Substitutions in a nanobody directed at a Mycoplasma Sua5/YciO/YrdC/YwlC family protein

A tyrosine in a loop, lying between two helical patches, marked the centre of the site on the target, a Sua5/YciO/YrdC/YwlC family protein from an unclassified Mycoplasma. All structures and effects described here were computed, and none was measured experimentally.

Target sequence: MNNDKYKDIIICSTDTVCGIGGPVNNETLELLYELKHRPKNKKIMILVGSLEQAQSFPQWNQKATDLAKEKWPGGVSVVINNQGFRMPNCPLLQAYLIANGPIYMSSANISGEAVLTLQEVSNVFPQVTNIYDFCTPSGKPSDIYNLDTGEVIIRNK

Starting nanobody: QLQLVESGGGLVQAGGSMRLSCAASGTVIILGAGWHRQAPGKQRELVARINSYKIVYDDSVKGRFTISRDNTKNTVYLQMNSLKVEDTAVYYCAALVVTLGPSITVNRYWGQGTQVTVSS

The two are predicted to dock like this:
């Protein structure tokens, strides 16, 4: 193989902001931490295409299900057992996730800076060749409901 | 059922040219596509990729190969010029495809491959 270690990493639009991600496995996590220069103790969100996909994760429980039935799909992330989950309000991305499995997804913007267009994200990560336009982002990050702590962080106005 | 069908492979002398085609069946939208190749005894490697934002080539083919697509025909092409013996491989088309049916699907599909053999 040509040594393309980023072959499974994707850049895509979402309903909130554009992101970089890949299949839920340890190899993907290591590559995402490397690409983003992110501390390894900072968890990365998992996107799901359906409630059933979220329910397949060991971190998931009934409280998370009840909240998700009220808030999903949309700009609400659910944190449970130290793992964040979100079902995007983006029908093409939902269909992708249903067919290909859930993915890790990290926002592709630089902290404290304006959100990037998909073209701009592709320029920041030239190593990544899978670039998909699923929908038009709102430009606003998701709200975070942390069921472990009870904290709610409103960012989606 | 959706299929990606490669064509255009065969035998060619070194220094020659060849054009591969990859057609998607049915009423579909291609979100992104690419060509990969697998030489004998080697792993499959990316040759070229195209989407609305970027065209990418492996370093070994830059300046010699050109990927393009015709959305009206749901077809992706690989123009291969200045072919070398080292380009000998099975070439596979891959694409992320939206299909419209009872429900919308978005899946990655692979073709079955077409042999390209470059003789000295």

Residues were numbered sequentially along each chain, without an antibody scheme. That tyrosine, target Tyr132, met binder Leu96 and Arg108 of CDR3, a loop that also covered the target helix bearing Leu92, Ala95 and Tyr96. CDR2 lay along target Thr129 to Asp133 and reached the helix bearing Leu118, while Leu31 of CDR1 rested on target Phe134. Each step compared one binder substitution with the working design, the best variant up to that point.

The first step, V106I in CDR3, gave a large predicted loss. The valine had fitted against target Leu92, Ala95 and Tyr96, with a backbone hydrogen bond to Asn100. The isoleucine variant could not be placed reliably, leaving the cause uncertain.

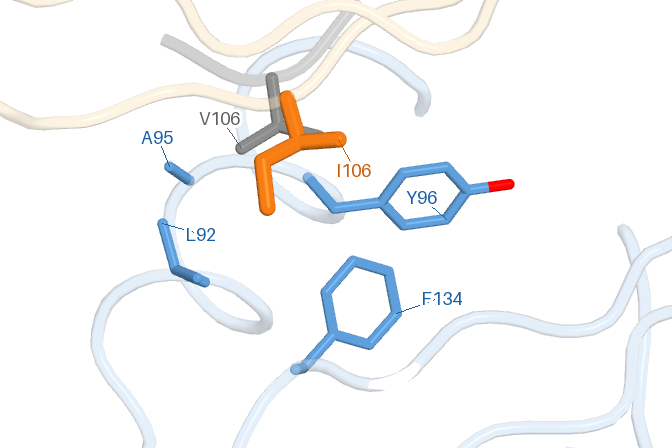
V106I laid onto the earlier pose near target Leu92, Ala95 and Tyr96, with the old side chain gray, the new one orange and target residues blue. Each close-up shows one of several predicted models, with close polar atoms joined by dashes; the description keeps to bonds found in a majority of the models.

L96I, also in CDR3, left the prediction about level and was not kept. Leucine had touched target Tyr96 and Tyr132, whereas its isomer reached only Tyr132, suggesting that the contact with Tyr96 was dispensable.

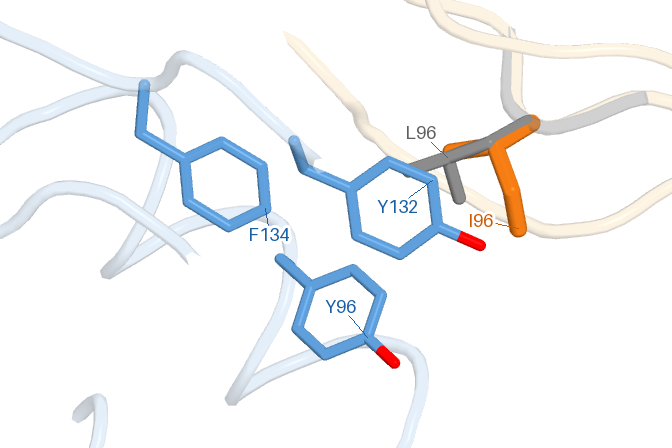
L96I beside target Tyr96, Tyr132 and Phe134.

In CDR2, S52K brought a predicted gain and entered the working design. Serine had made no lasting contact, and lysine only grazed target Asp133. Attraction between their opposite charges may have helped, although no salt bridge appeared.

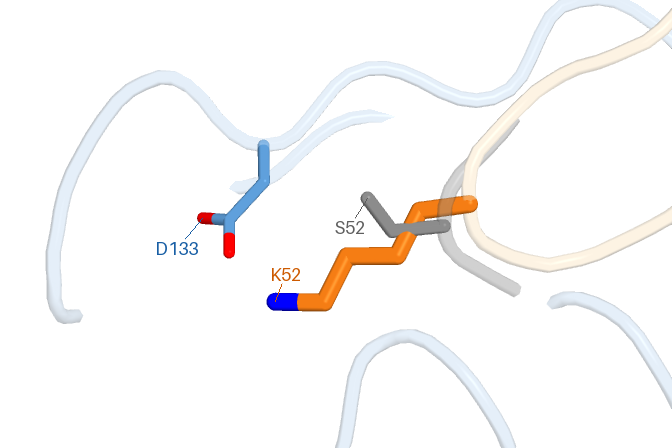
S52K beside target Asp133.

Repeated with Lys52 in place, L96I again made little predicted difference. Isoleucine preserved the nonpolar contact with target Tyr132 and gave up Tyr96, as before, and leucine stayed.

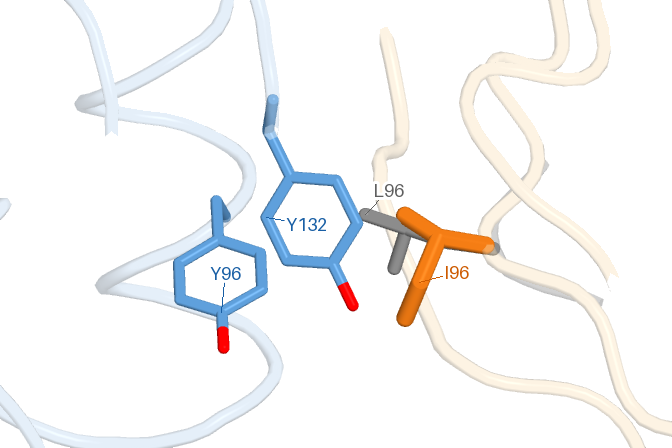
L96I with target Tyr96 and Tyr132.

The CDR2 substitution N51R produced a large predicted loss. Asparagine had hydrogen-bonded to the backbone of target Thr129, and with arginine no dependable binding arrangement emerged. A short amide probably suited this close approach to the target's main chain better than a long, charged group.

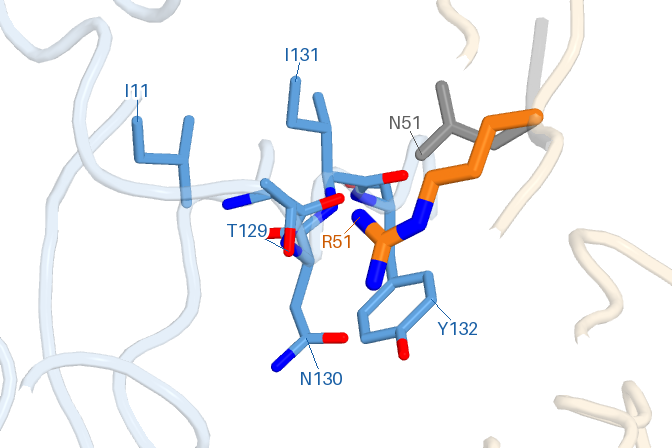
N51R laid onto the earlier pose, near target Ile11 and Thr129 to Tyr132.

V106I was then tried in the Lys52 design, where the predicted loss was again large. Valine's fit against target Leu92, Ala95 and Tyr96 gave way to an uncertain placement. Because isoleucine is also hydrophobic, its shape was a likelier cause than its chemistry.

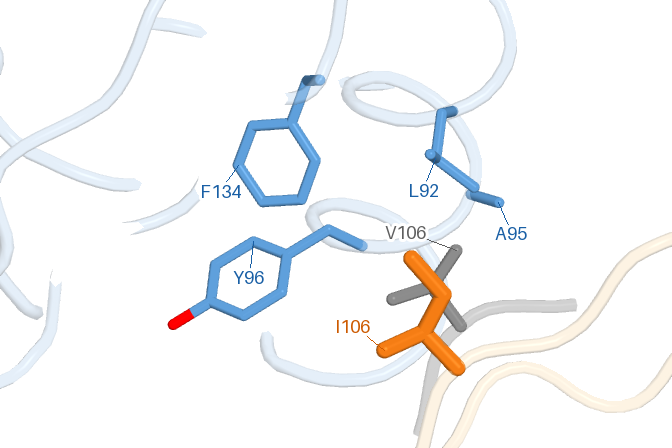
V106I with target Leu92, Ala95, Tyr96 and Phe134.

At the same position, V106D led to a large predicted loss. No reliable complex replaced the one in which valine lay against the target helix. Aspartate is close to valine in size, but burying its charge against target Leu92 and Ala95 would presumably be costly.

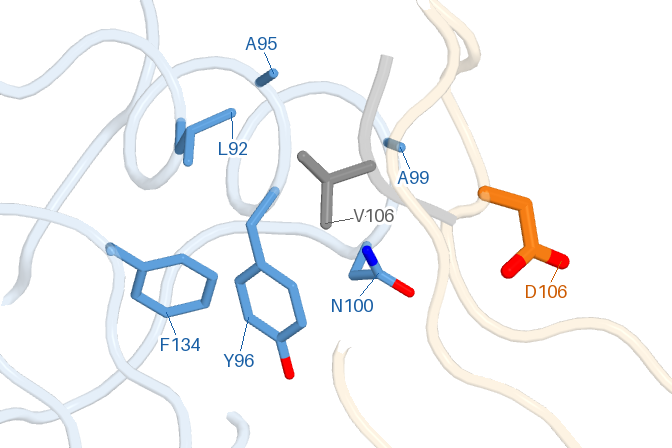
V106D laid onto the earlier pose, near target Leu92, Ala95, Tyr96 and Asn100.

L100Y in CDR3 yielded a predicted gain and was carried forward with Lys52. Neither the leucine nor the tyrosine touched the target consistently, so the contacts did not explain the result.

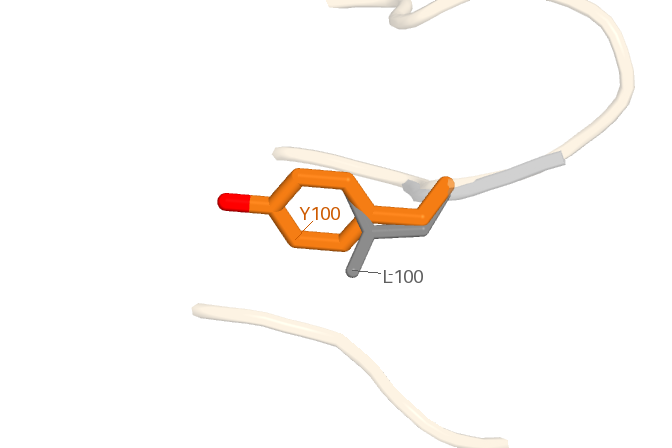
L100Y, with no target residue close enough to be drawn.

On this background, V106L caused a large predicted loss. Valine had still rested on target Leu92, Ala95 and Tyr96, while the variant with the longer leucine could not be positioned with confidence. Valine was retained.

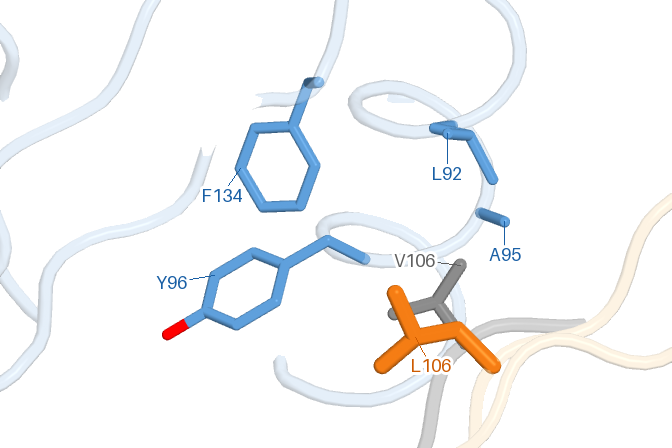
V106L with target Leu92, Ala95, Tyr96 and Phe134.

G32D in CDR1 gave a predicted gain and joined Lys52 and Tyr100 in the working design. Glycine had offered no stable contact, whereas aspartate lay against target Tyr132. Two hydrogen bonds disappeared, from binder Tyr53 to target Asp133 and from binder Lys54 to the backbone of target Val128. Fuller coverage of the central tyrosine may have outweighed them.

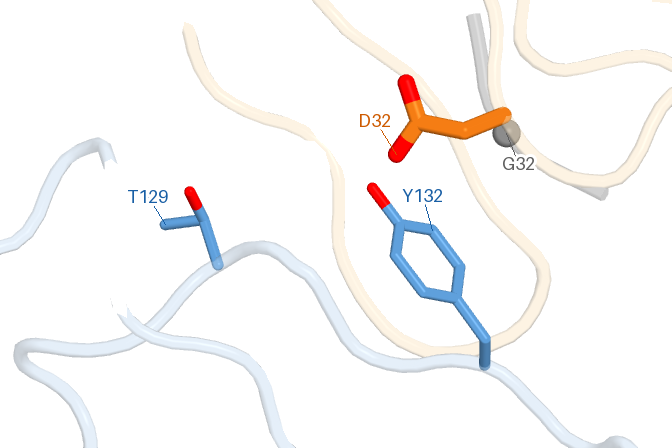
G32D beside target Thr129 and Tyr132.

With Y53K in CDR2 came a large predicted loss. The tyrosine had lain across target Leu118, Gln119 and Ile131, but lysine merely brushed Leu118, Gln119 and Asp133. Neighbouring contacts shifted too: binder Asn51 moved its hydrogen bond from the backbone of target Thr129 to that of Ile131, and binder Val56 left Thr129. The flexible chain apparently could not stand in for the ring's broad surface.

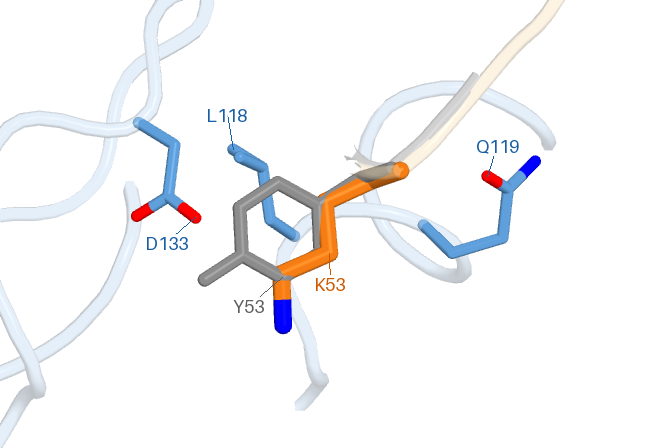
Y53K near target Leu118, Gln119 and Asp133, with the old binder laid onto the new pose.

L96N in CDR3 resulted in a large predicted loss. Asparagine exchanged leucine's packing against target Tyr96 and Tyr132 for a hydrogen bond to Tyr132, and binder Leu31 moved from target Phe134 to Tyr132. New polar contacts, including a salt bridge from binder Lys52 to target Asp133, did not compensate. Since isoleucine had been tolerated, the position seemed to need a hydrophobic side chain.

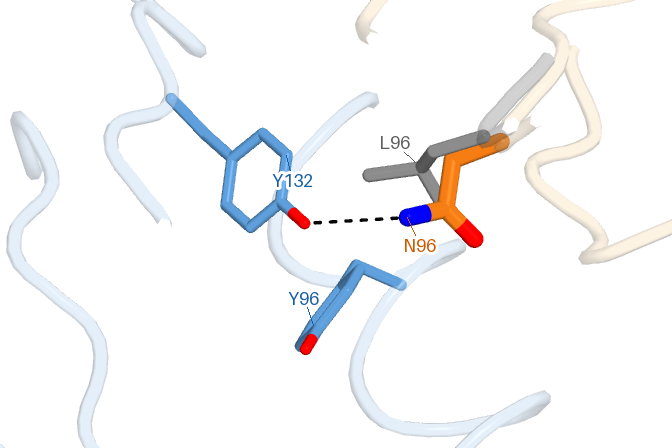
L96N beside target Tyr96 and Tyr132.

For Y100F in CDR3, the prediction was essentially unchanged, and tyrosine remained. In the working design, binder Tyr100 now skimmed target Leu92, while phenylalanine made no persistent contact. The hydroxyl therefore appeared to matter little.

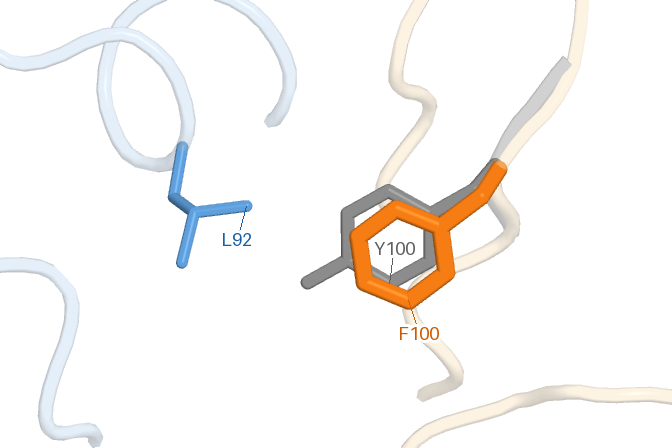
Y100F near target Leu92.

Y53D in CDR2 incurred a large predicted loss. Aspartate hydrogen-bonded to target Gln119 but gave up the ring's packing, probably being too short and polar for Leu118 and Ile131. Binder Asn51 again switched to target Ile131, while binder Leu31 and Val106 parted from target Phe134 and Leu92, respectively.

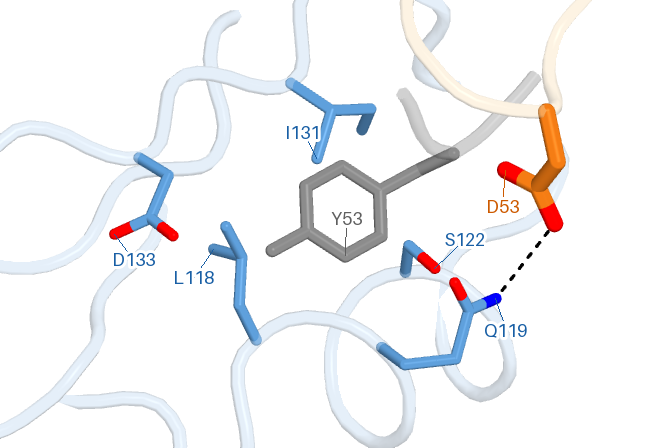
Y53D among target Leu118, Gln119, Ile131 and Asp133.

The next step, Y53L, registered a predicted loss, though a smaller one. Leucine kept the tyrosine's contacts with target Leu118, Gln119 and Ile131. Binder Lys52 even gained a salt bridge to target Asp133, and binder Ile104 reached target Ala95. The contacts alone did not account for the loss, although a flat ring may have fitted this surface more closely.

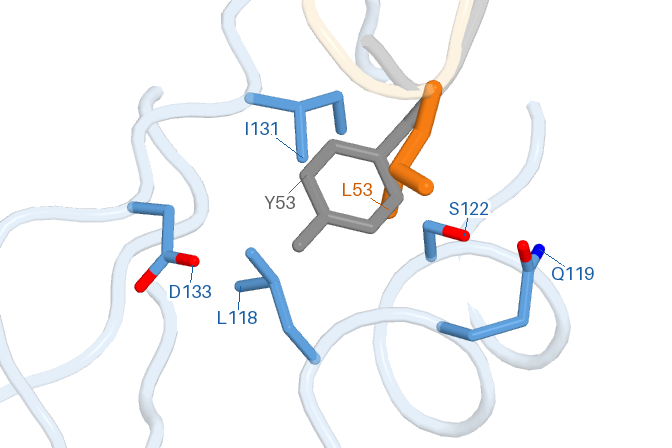
Y53L among target Leu118, Gln119, Ile131 and Asp133.

V106L, repeated with Asp32 present, gave neither a predicted gain nor a loss and was not adopted. Leucine lay against target Ala95 and Tyr96 but lacked valine's contact with Leu92 and its backbone bond to Asn100. Binder Asp32 gained a hydrogen bond to target Tyr132, while binder Leu96 lost touch with target Tyr96. The contrast with the earlier V106L suggested that tolerance of a larger residue depended on the rest of the interface.

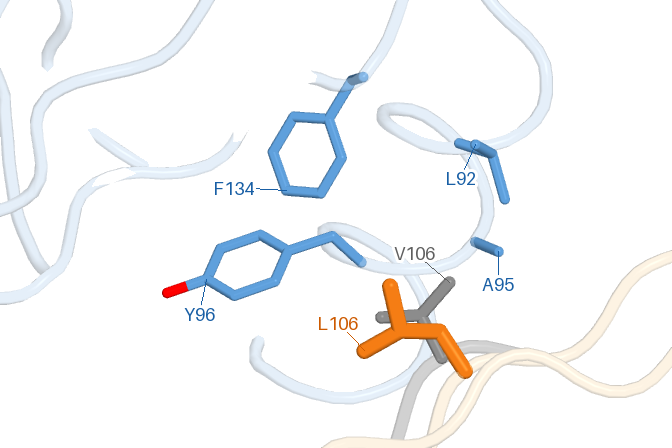
V106L beside target Leu92, Ala95, Tyr96 and Phe134.

Y53R in CDR2 showed a predicted loss. Arginine maintained packing with target Leu118 and Ile131, lost it with Gln119 and formed a salt bridge to Asp133. The retained nonpolar contacts may explain why it fared better than lysine, but the charge pair did not make up for the tyrosine.

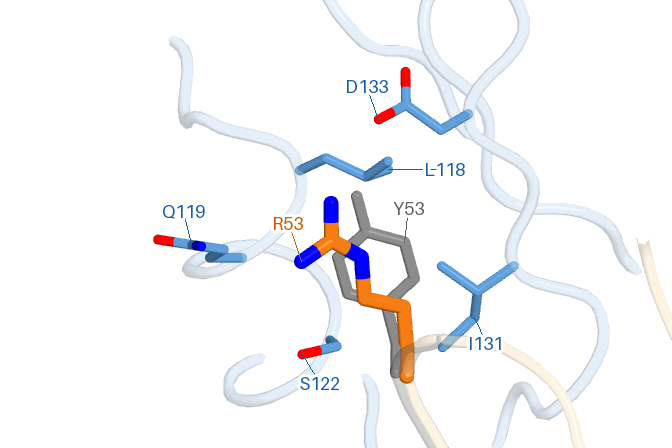
Y53R among target Leu118, Gln119, Ile131 and Asp133.

N107R in CDR3 was predicted to be about neutral and was not retained. Asparagine had scarcely reached target Ala99, whereas arginine settled against it, and binder Ile104 met target Ala95. These added contacts with small helical side chains seemed to contribute little.

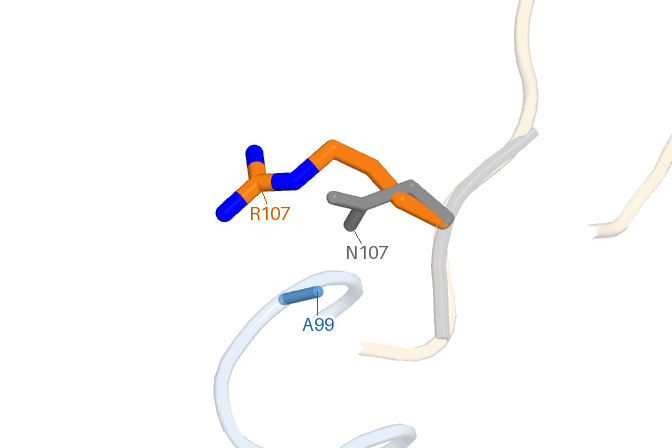
N107R beside target Ala99.

The best design overall carried G32D, S52K and L100Y. It showed a large predicted gain over the start, and its interface was modelled with confidence.

Final nanobody: QLQLVESGGGLVQAGGSMRLSCAASGTVIILDAGWHRQAPGKQRELVARINKYKIVYDDSVKGRFTISRDNTKNTVYLQMNSLKVEDTAVYYCAALVVTYGPSITVNRYWGQGTQVTVSS

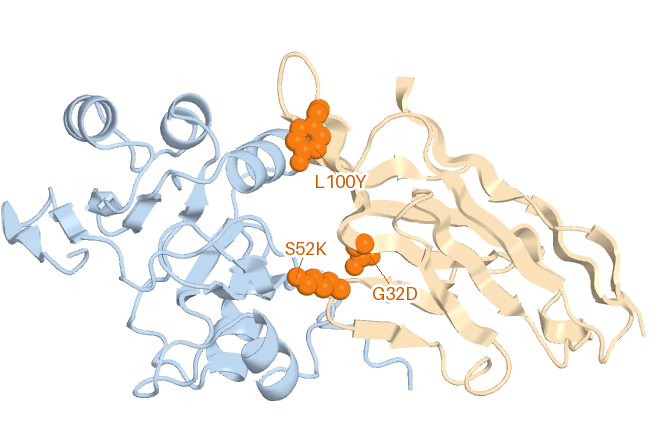
The whole final complex, with the target pale blue, the binder pale orange and the side chains from G32D, S52K and L100Y as orange spheres.

Taken together, the predictions favored a binder that surrounded target Tyr132, using leucine or isoleucine at position 96, aspartate rather than glycine at 32, and a hydrogen bond from Arg108. On one side, they favored tyrosine at binder position 53 over target Leu118, Gln119 and Ile131, with binder Arg49 and Asn51 hydrogen-bonding to the target loop around Thr129. On the other, compact valine at binder position 106 was the most dependable partner for target Leu92, Ala95 and Tyr96. Lysine at binder position 52 and an aromatic residue at 100 were also preferred, despite little direct contact. The choices to avoid in the binder were arginine at 51, charged or aliphatic replacements at 53, polar asparagine at 96, and isoleucine or aspartate at 106, where leucine was tolerated only once Asp32 was present.